Changing a minibinder against an archaeal nucleotidyltransferase family protein

Target: MRIAYTKTGIQLEKELNFLDKLVIDFSCILNTHKIKYVIVSGYISILFGRSRTSEDIDIIVENIDFEKFDKLWNDINNSGFECINAADAKDAYGEYLSNGSPIRFSRKNRFIPNIEFKFPKVDLDLWVLSERKEVILNGNKLFISPLELQIAFKLYLGSEKDARKI

Starting binder: QSLLKRQVDKAIELLNKAESEYKQEAVDFLKKIKRQGRISMKQAMELALKLKKYADGPEQTEVLAETDVELDEIANQ

Predicted complex (target, then binder):
Amino acid sequence: MRIAYTKTGIQLEKELNFLDKLVIDFSCILNTHKIKYVIVSGYISILFGRSRTSEDIDIIVENIDFEKFDKLWNDINNSGFECINAADAKDAYGEYLSNGSPIRFSRKNRFIPNIEFKFPKVDLDLWVLSERKEVILNGNKLFISPLELQIAFKLYLGSEKDARKI
Amino acid sequence: QSLLKRQVDKAIELLNKAESEYKQEAVDFLKKIKRQGRISMKQAMELALKLKKYADGPEQTEVLAETDVELDEIANQ
Repeated sequence: MRIAYTKTGIQLEKELNFLDKLVIDFSCILNTHKIKYVIVSGYISILFGRSRTSEDIDIIVENIDFEKFDKLWNDINNSGFECINAADAKDAYGEYLSNGSPIRFSRKNRFIPNIEFKFPKVDLDLWVLSERKEVILNGNKLFISPLELQIAFKLYLGSEKDARKI
Repeated sequence: QSLLKRQVDKAIELLNKAESEYKQEAVDFLKKIKRQGRISMKQAMELALKLKKYADGPEQTEVLAETDVELDEIANQ
């Protein structure tokens, strides 16, 4: 894996795994629609060449209105993806996303791996979205949560977990 | 014993694998967190800023990527 720093972010050159290809394809659709998003959690480590058994990709997407979401939904479904847990765009938007619940996309006729797609729910989600880093992965643009936020938040969660123990 | 203390010990170990002008500042802050036995959200934000300065090149970024994974591994033990 090769890492280079630029004025705009980070460039990565690596042999793409199946998760990288899934993320690239999905992110391309989001980029085409000019929708602000940030990839968070476990995929970040996999992107930087660390082994993990995680098969989920988690994406926080800015709040958008239904008209914009519906256009995105149709393009996703016409690009070889399907939603696992919502019946249609109206259901996805109204019953899930607007209520703070995620929806999940996968390649058609597959359930794993899948992409968890959600709107910001708490102020930390908004902060991560605003601090997102551009990464060019084999020439493909992605936006990720900074590693420094990942680490700091995990220590915070560890501290909270200790406090709940008796 | 403590999840936070084990995670902080691992973070310090890994940060020392690379050179950085900002390494000692980050390590000292982590040692403070270890002595406290807890970290607030405000302190997590301060730590994030220090780690951002630490990660001034590819080697340091790879250390942070390794640290991110290792903190999860410790939490799942």

The site is mainly helical. Target residues L147 to D162 offer nonpolar surface, including I151, A152 and L155, interspersed with charges such as E148 and K154. Around them lie W127, a strand bearing Y5, and a patch running from S45 to the loop arginines R50 and R52. The 77-residue binder meets this surface with helices 1, 3 and 4 and a loop residue, I39.

All structures here are models, and binding changes are judged by a computed interface score, not by experiment. Each step alters the binder and is compared with the baseline, the best design so far.

Step 1 is K52T, and predicted affinity holds level. In helix 3, lysine rests against target E148, and threonine does the same. The positive charge appears to add little in this starting arrangement. The starting design remains the baseline.

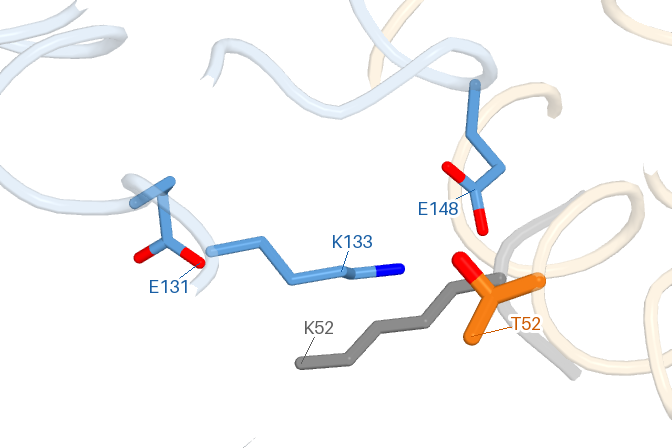
K52T near target E131, K133 and E148, with the old side chain gray, the new one orange and target residues blue. These views use one predicted model apiece and draw its polar contacts as dashes; the discussion ignores those that don't recur across predictions.

Step 2, D68S, brings a predicted gain. The helix 4 aspartate hydrogen bonds to target S45 and Q150 and forms a salt bridge with K154, while serine only grazes them. However, target L147 and I151 also line this spot, so burying a carboxylate may cost more than those bonds repay. Elsewhere, binder I39 reaches target L155, binder L49 reaches target W127, and binder K52 gains a salt bridge with target E131. D68S joins the baseline.

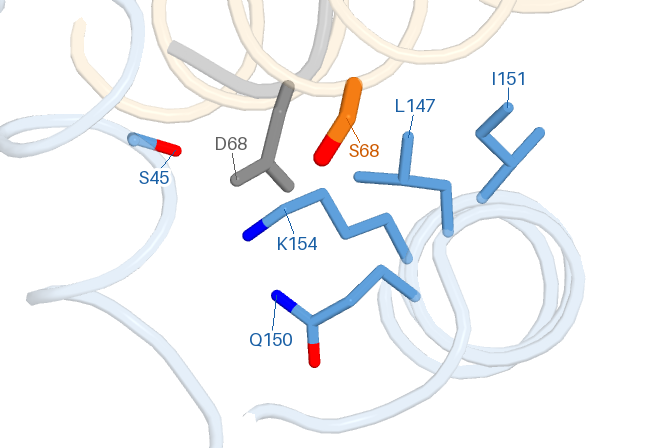
D68S among target S45, L147, Q150, I151 and K154.

In step 3, I39M+L49K leaves computed binding about where it was. Methionine keeps the loop's contacts with target L155 and Y156 and its backbone hydrogen bond to S159. Lysine in helix 3 gives up leucine's contact with target W127, which suggests that contact is dispensable, unless the methionine compensates. Neither change is kept.

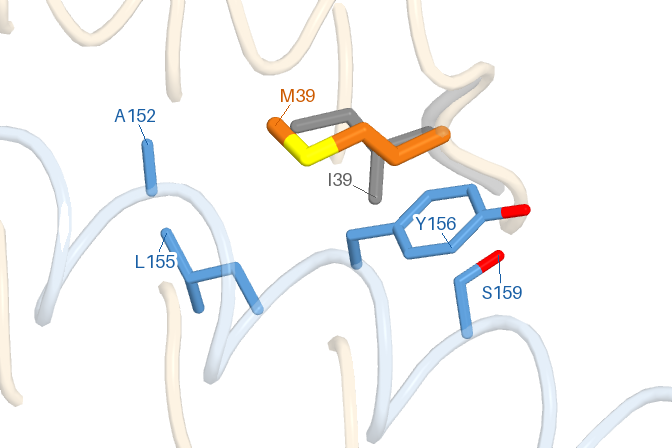
I39M beside target A152, L155, Y156 and S159.

Step 4 tries T61I, with no clear predicted effect. Both side chains lie against target Y5 from helix 4, so the larger nonpolar group finds no new partner. The baseline keeps threonine.

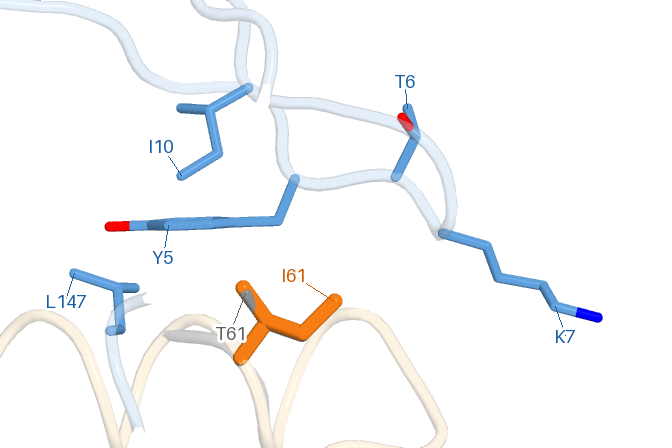
T61I with target Y5, T6, K7, I10 and L147.

With L49I+L64Q in step 5, predicted affinity falls sharply. Isoleucine still touches target W127, but glutamine in helix 4 has no lasting contact where leucine sat against target L147, E148 and I151. Binder A48 and A65 also lose contacts. A polar amide on this largely nonpolar surface is the likelier cause, though it is not tested alone. The pair is dropped.

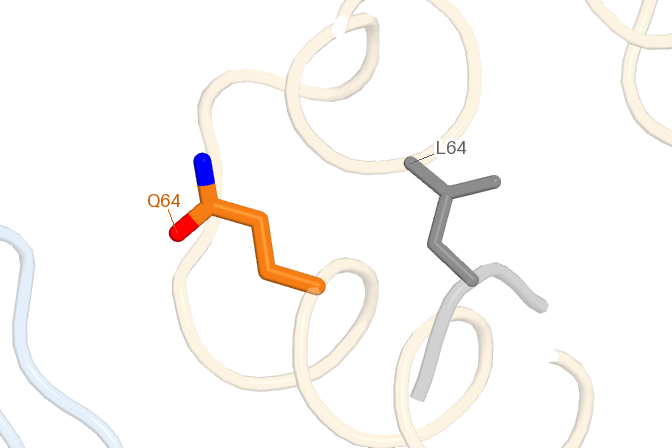
L64Q, with the old binder laid onto the new pose and no target residue close enough to draw.

Step 6, I39L+E62D, is inferior by the score. Leucine preserves the loop's contacts, while the shorter aspartate in helix 4 leaves target Y5 and only brushes R50. Binder M41 and L47 lose target F153 and A152, although a few contacts form elsewhere. Either change could be shifting the fit, and neither is retained.

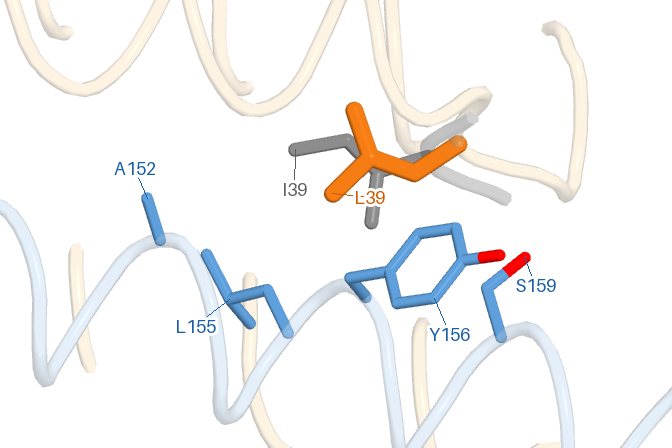
I39L beside target A152, L155, Y156 and S159.

Step 7 introduces L47F+N76L, and the prediction hardly moves. In helix 3, phenylalanine keeps leucine's contact with target A152 and adds L155. Position 76, at the end of helix 4, only skims target R52 with either side chain. There seems to be room for the ring but no evident reward, and the baseline stands.

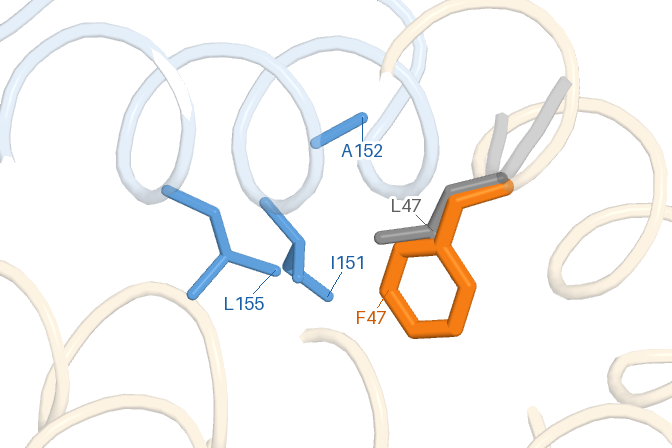
L47F next to target I151, A152 and L155.

Computed binding goes down with L49Y+L64V in step 8. Tyrosine makes only slight contact with target W127, and valine holds target L147 and E148 but no longer reaches I151. As in step 5, binder A48 and A65 lose target E148 and F48. Leucine's length at 64 may help seat both helices, but position 49 changes in both steps too. The pair is set aside.

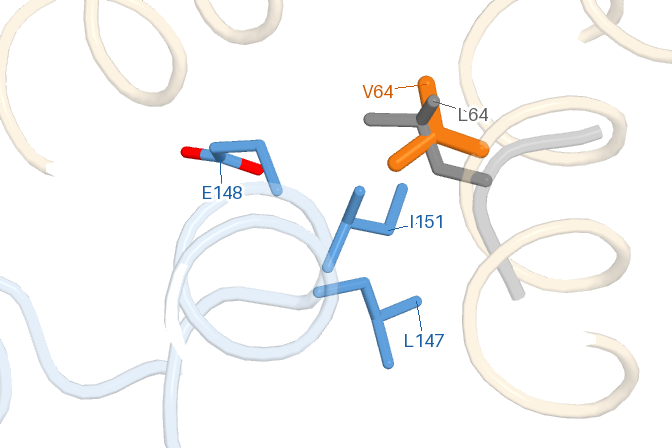
L64V against target L147, E148 and I151.

Step 9, E62R, is a tie by the score. Arginine lies against target Y5 just as glutamate does, despite the reversed charge. Together with the aspartate in step 6, this hints that reach matters more than charge here. Glutamate stays.

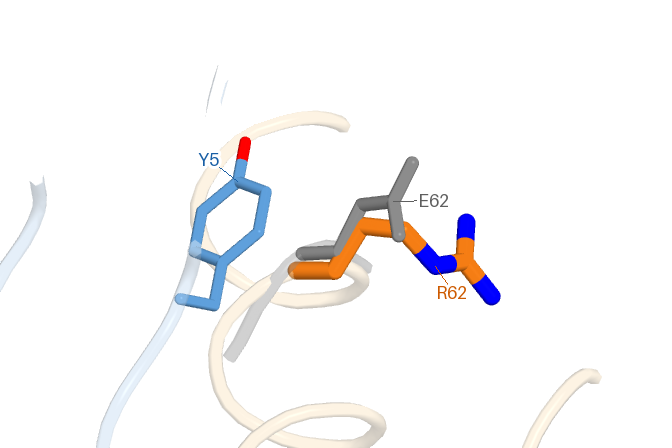
E62R beside target Y5.

For step 10, V69A, predicted affinity is essentially unchanged. The helix 4 valine lightly touches target S45 and F48, whereas alanine sits against R50. Binder E62 gains a salt bridge to target R50, and binder D72 loses its hydrogen bond to target S45. These trades may cancel, and the change is not adopted.

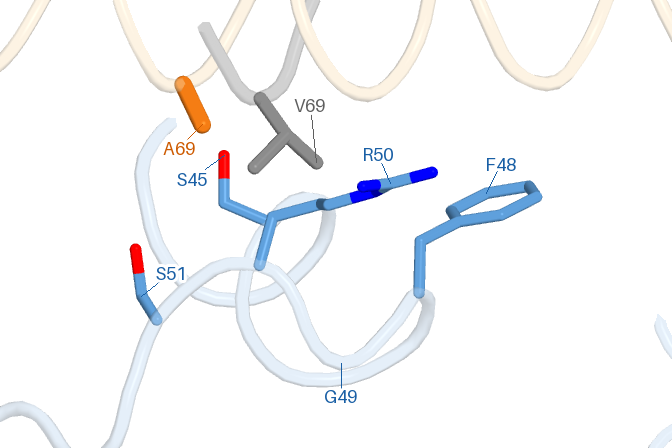
V69A near target S45, F48, G49, R50 and S51.

Step 11 combines I39M+V69D for a predicted loss. Methionine again preserves the loop's contacts. Aspartate gains a hydrogen bond to target S45 and salt bridges with R50 and R52, but binder M41, L47 and A48 lose target F153, A152 and L149. Engaging the arginines may draw helix 3 off its nonpolar seat, although the aspartate's effect is not isolated. Both are discarded.

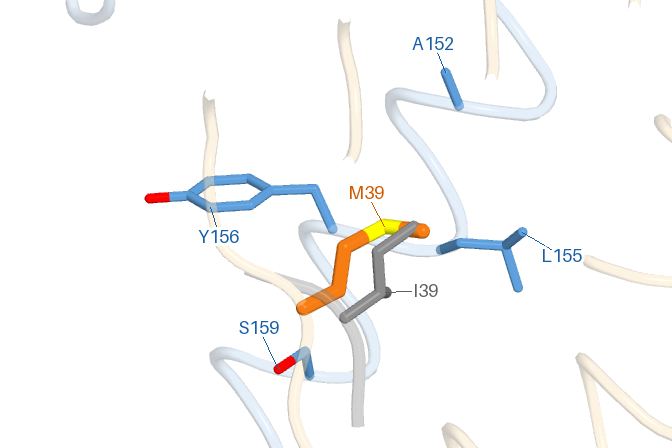
I39M with target A152, L155, Y156 and S159.

The step 12 design, M45F+K52H, is predicted to bind more weakly. In helix 3, phenylalanine keeps methionine's contact with target W127 and adds L124. Histidine hydrogen bonds to target E131 and E148, but lysine's salt bridge with E131 is gone. The lost charge pair is a plausible cause, though the bulkier ring at 45 could also contribute. The baseline is unchanged.

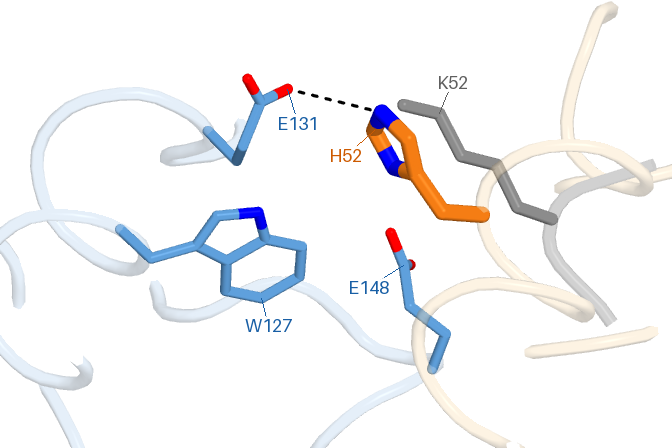
K52H with target W127, E131 and E148.

In step 13, M45F+S68D, predicted affinity falls. Phenylalanine touches target W127, as methionine does. Aspartate regains its bonds to target Q150 and K154, while binder I39 and L49 lose the contacts gained in step 2. That reversal fits a penalty for aspartate at 68, without clearing the phenylalanine. Neither is carried forward.

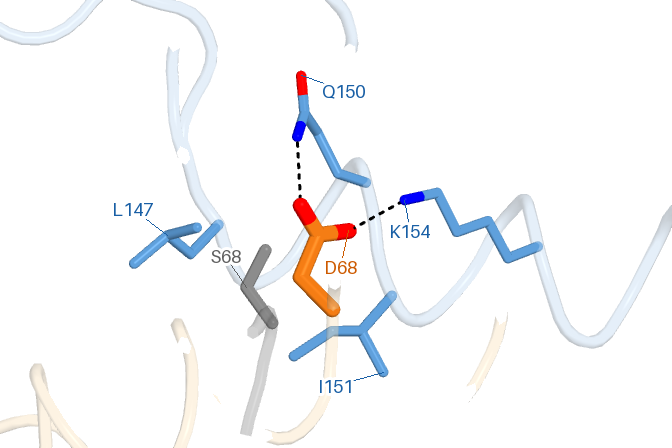
S68D among target L147, Q150, I151 and K154.

Step 14 makes Q7N, which is neutral in the prediction. The shorter amide in helix 1 still meets target L155. Binder R38 gains a salt bridge with target E160 while binder L71 loses target L155, apparently an even exchange. Glutamine remains.

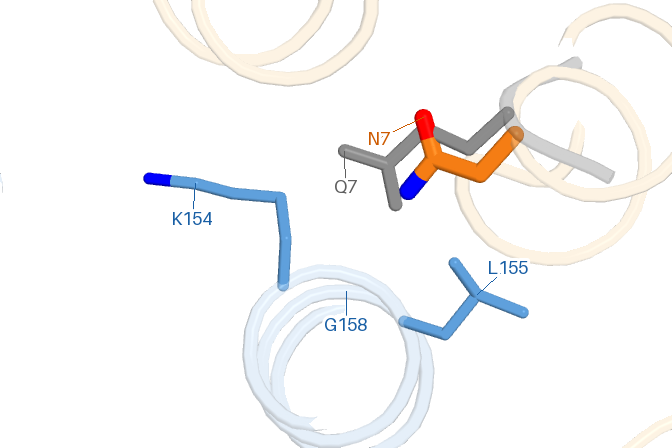
Q7N near target K154, L155 and G158.

Step 15 is K52H alone, and computed binding goes down. Histidine contacts target E148 and hydrogen bonds to it, but the salt bridge with E131 disappears, as does binder A48's contact with E148. A shorter, mostly neutral side chain probably cannot replace that charge pair. Threonine was tolerated in step 1, but lysine had no such bridge to lose then. Lysine is kept.

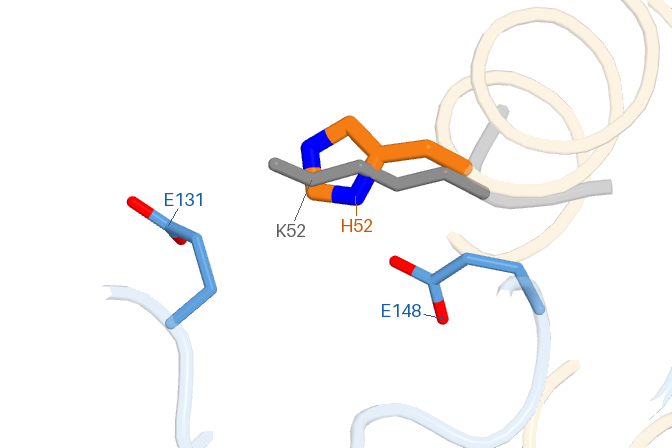
K52H beside target E131 and E148.

With I39M+S68V in step 16, the design is predicted to bind more tightly. Methionine makes the same contacts as isoleucine. Valine settles against target L147, Q150 and I151, which serine only grazed, while binder D72 loses its hydrogen bond to target S45. Filling this spot with an uncharged, nonpolar group is the likely benefit, but the two changes are not separated. Both enter the baseline.

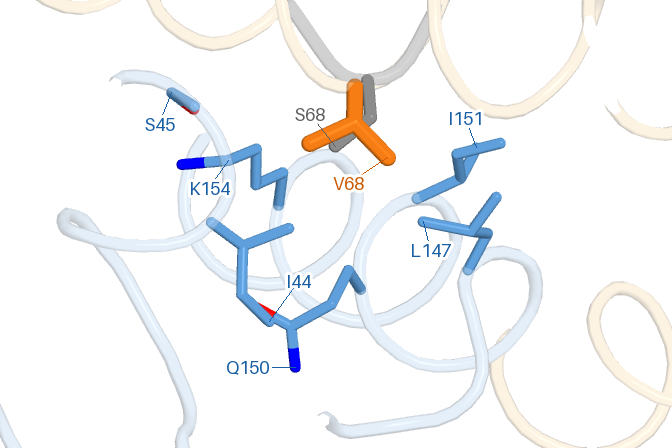
S68V among target I44, S45, L147, Q150, I151 and K154.

This is the best design of the run. It differs from the start by I39M+D68V, is superior to it by the score, and has a confidently modelled interface.

Final binder: QSLLKRQVDKAIELLNKAESEYKQEAVDFLKKIKRQGRMSMKQAMELALKLKKYADGPEQTEVLAETVVELDEIANQ

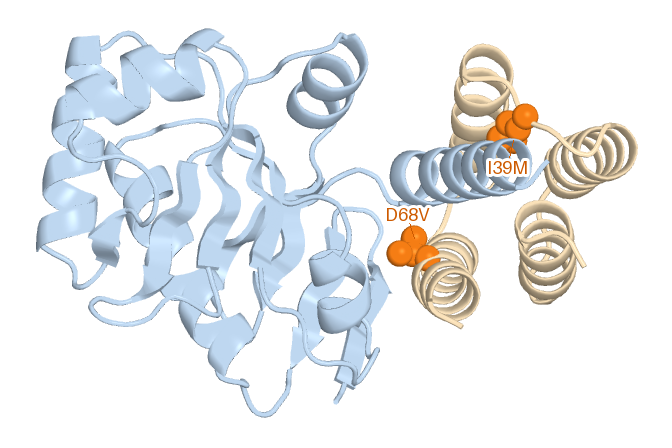
The final complex, with the target pale blue, the binder pale orange and side chains that differ from the start as orange spheres.

The predictions favor a binder that covers the target's nonpolar surface from L147 to Y156. On helix 4, that means leucine at 64 and a small uncharged residue at 68, with valine in the best design, backed by T67 and L71 against target I151. Binder M41, A44, L47, A48 and L51 cover the same stretch from helix 3, and M45 meets target W127. Loop position 39 suits isoleucine or methionine, lying against target L155 and Y156 with its backbone bonded to S159. Binder L3 and L4 hold the region around target D162, though they were never varied.

Around this core, the models favor lysine at 52 paired with target E131, and retain binder D72 paired with target R52 and K154. Binder positions 7, 47, 61, 62 and 69 each tolerate a substitution without predicted gain. The clearest things to avoid are aspartate at 68 and histidine at 52. On the weaker evidence of paired changes, a polar or shorter residue at 64 and aspartate at 62 or 69 are also suspect. On this target, an added salt bridge need not raise predicted affinity, especially when nonpolar contacts are lost along the way.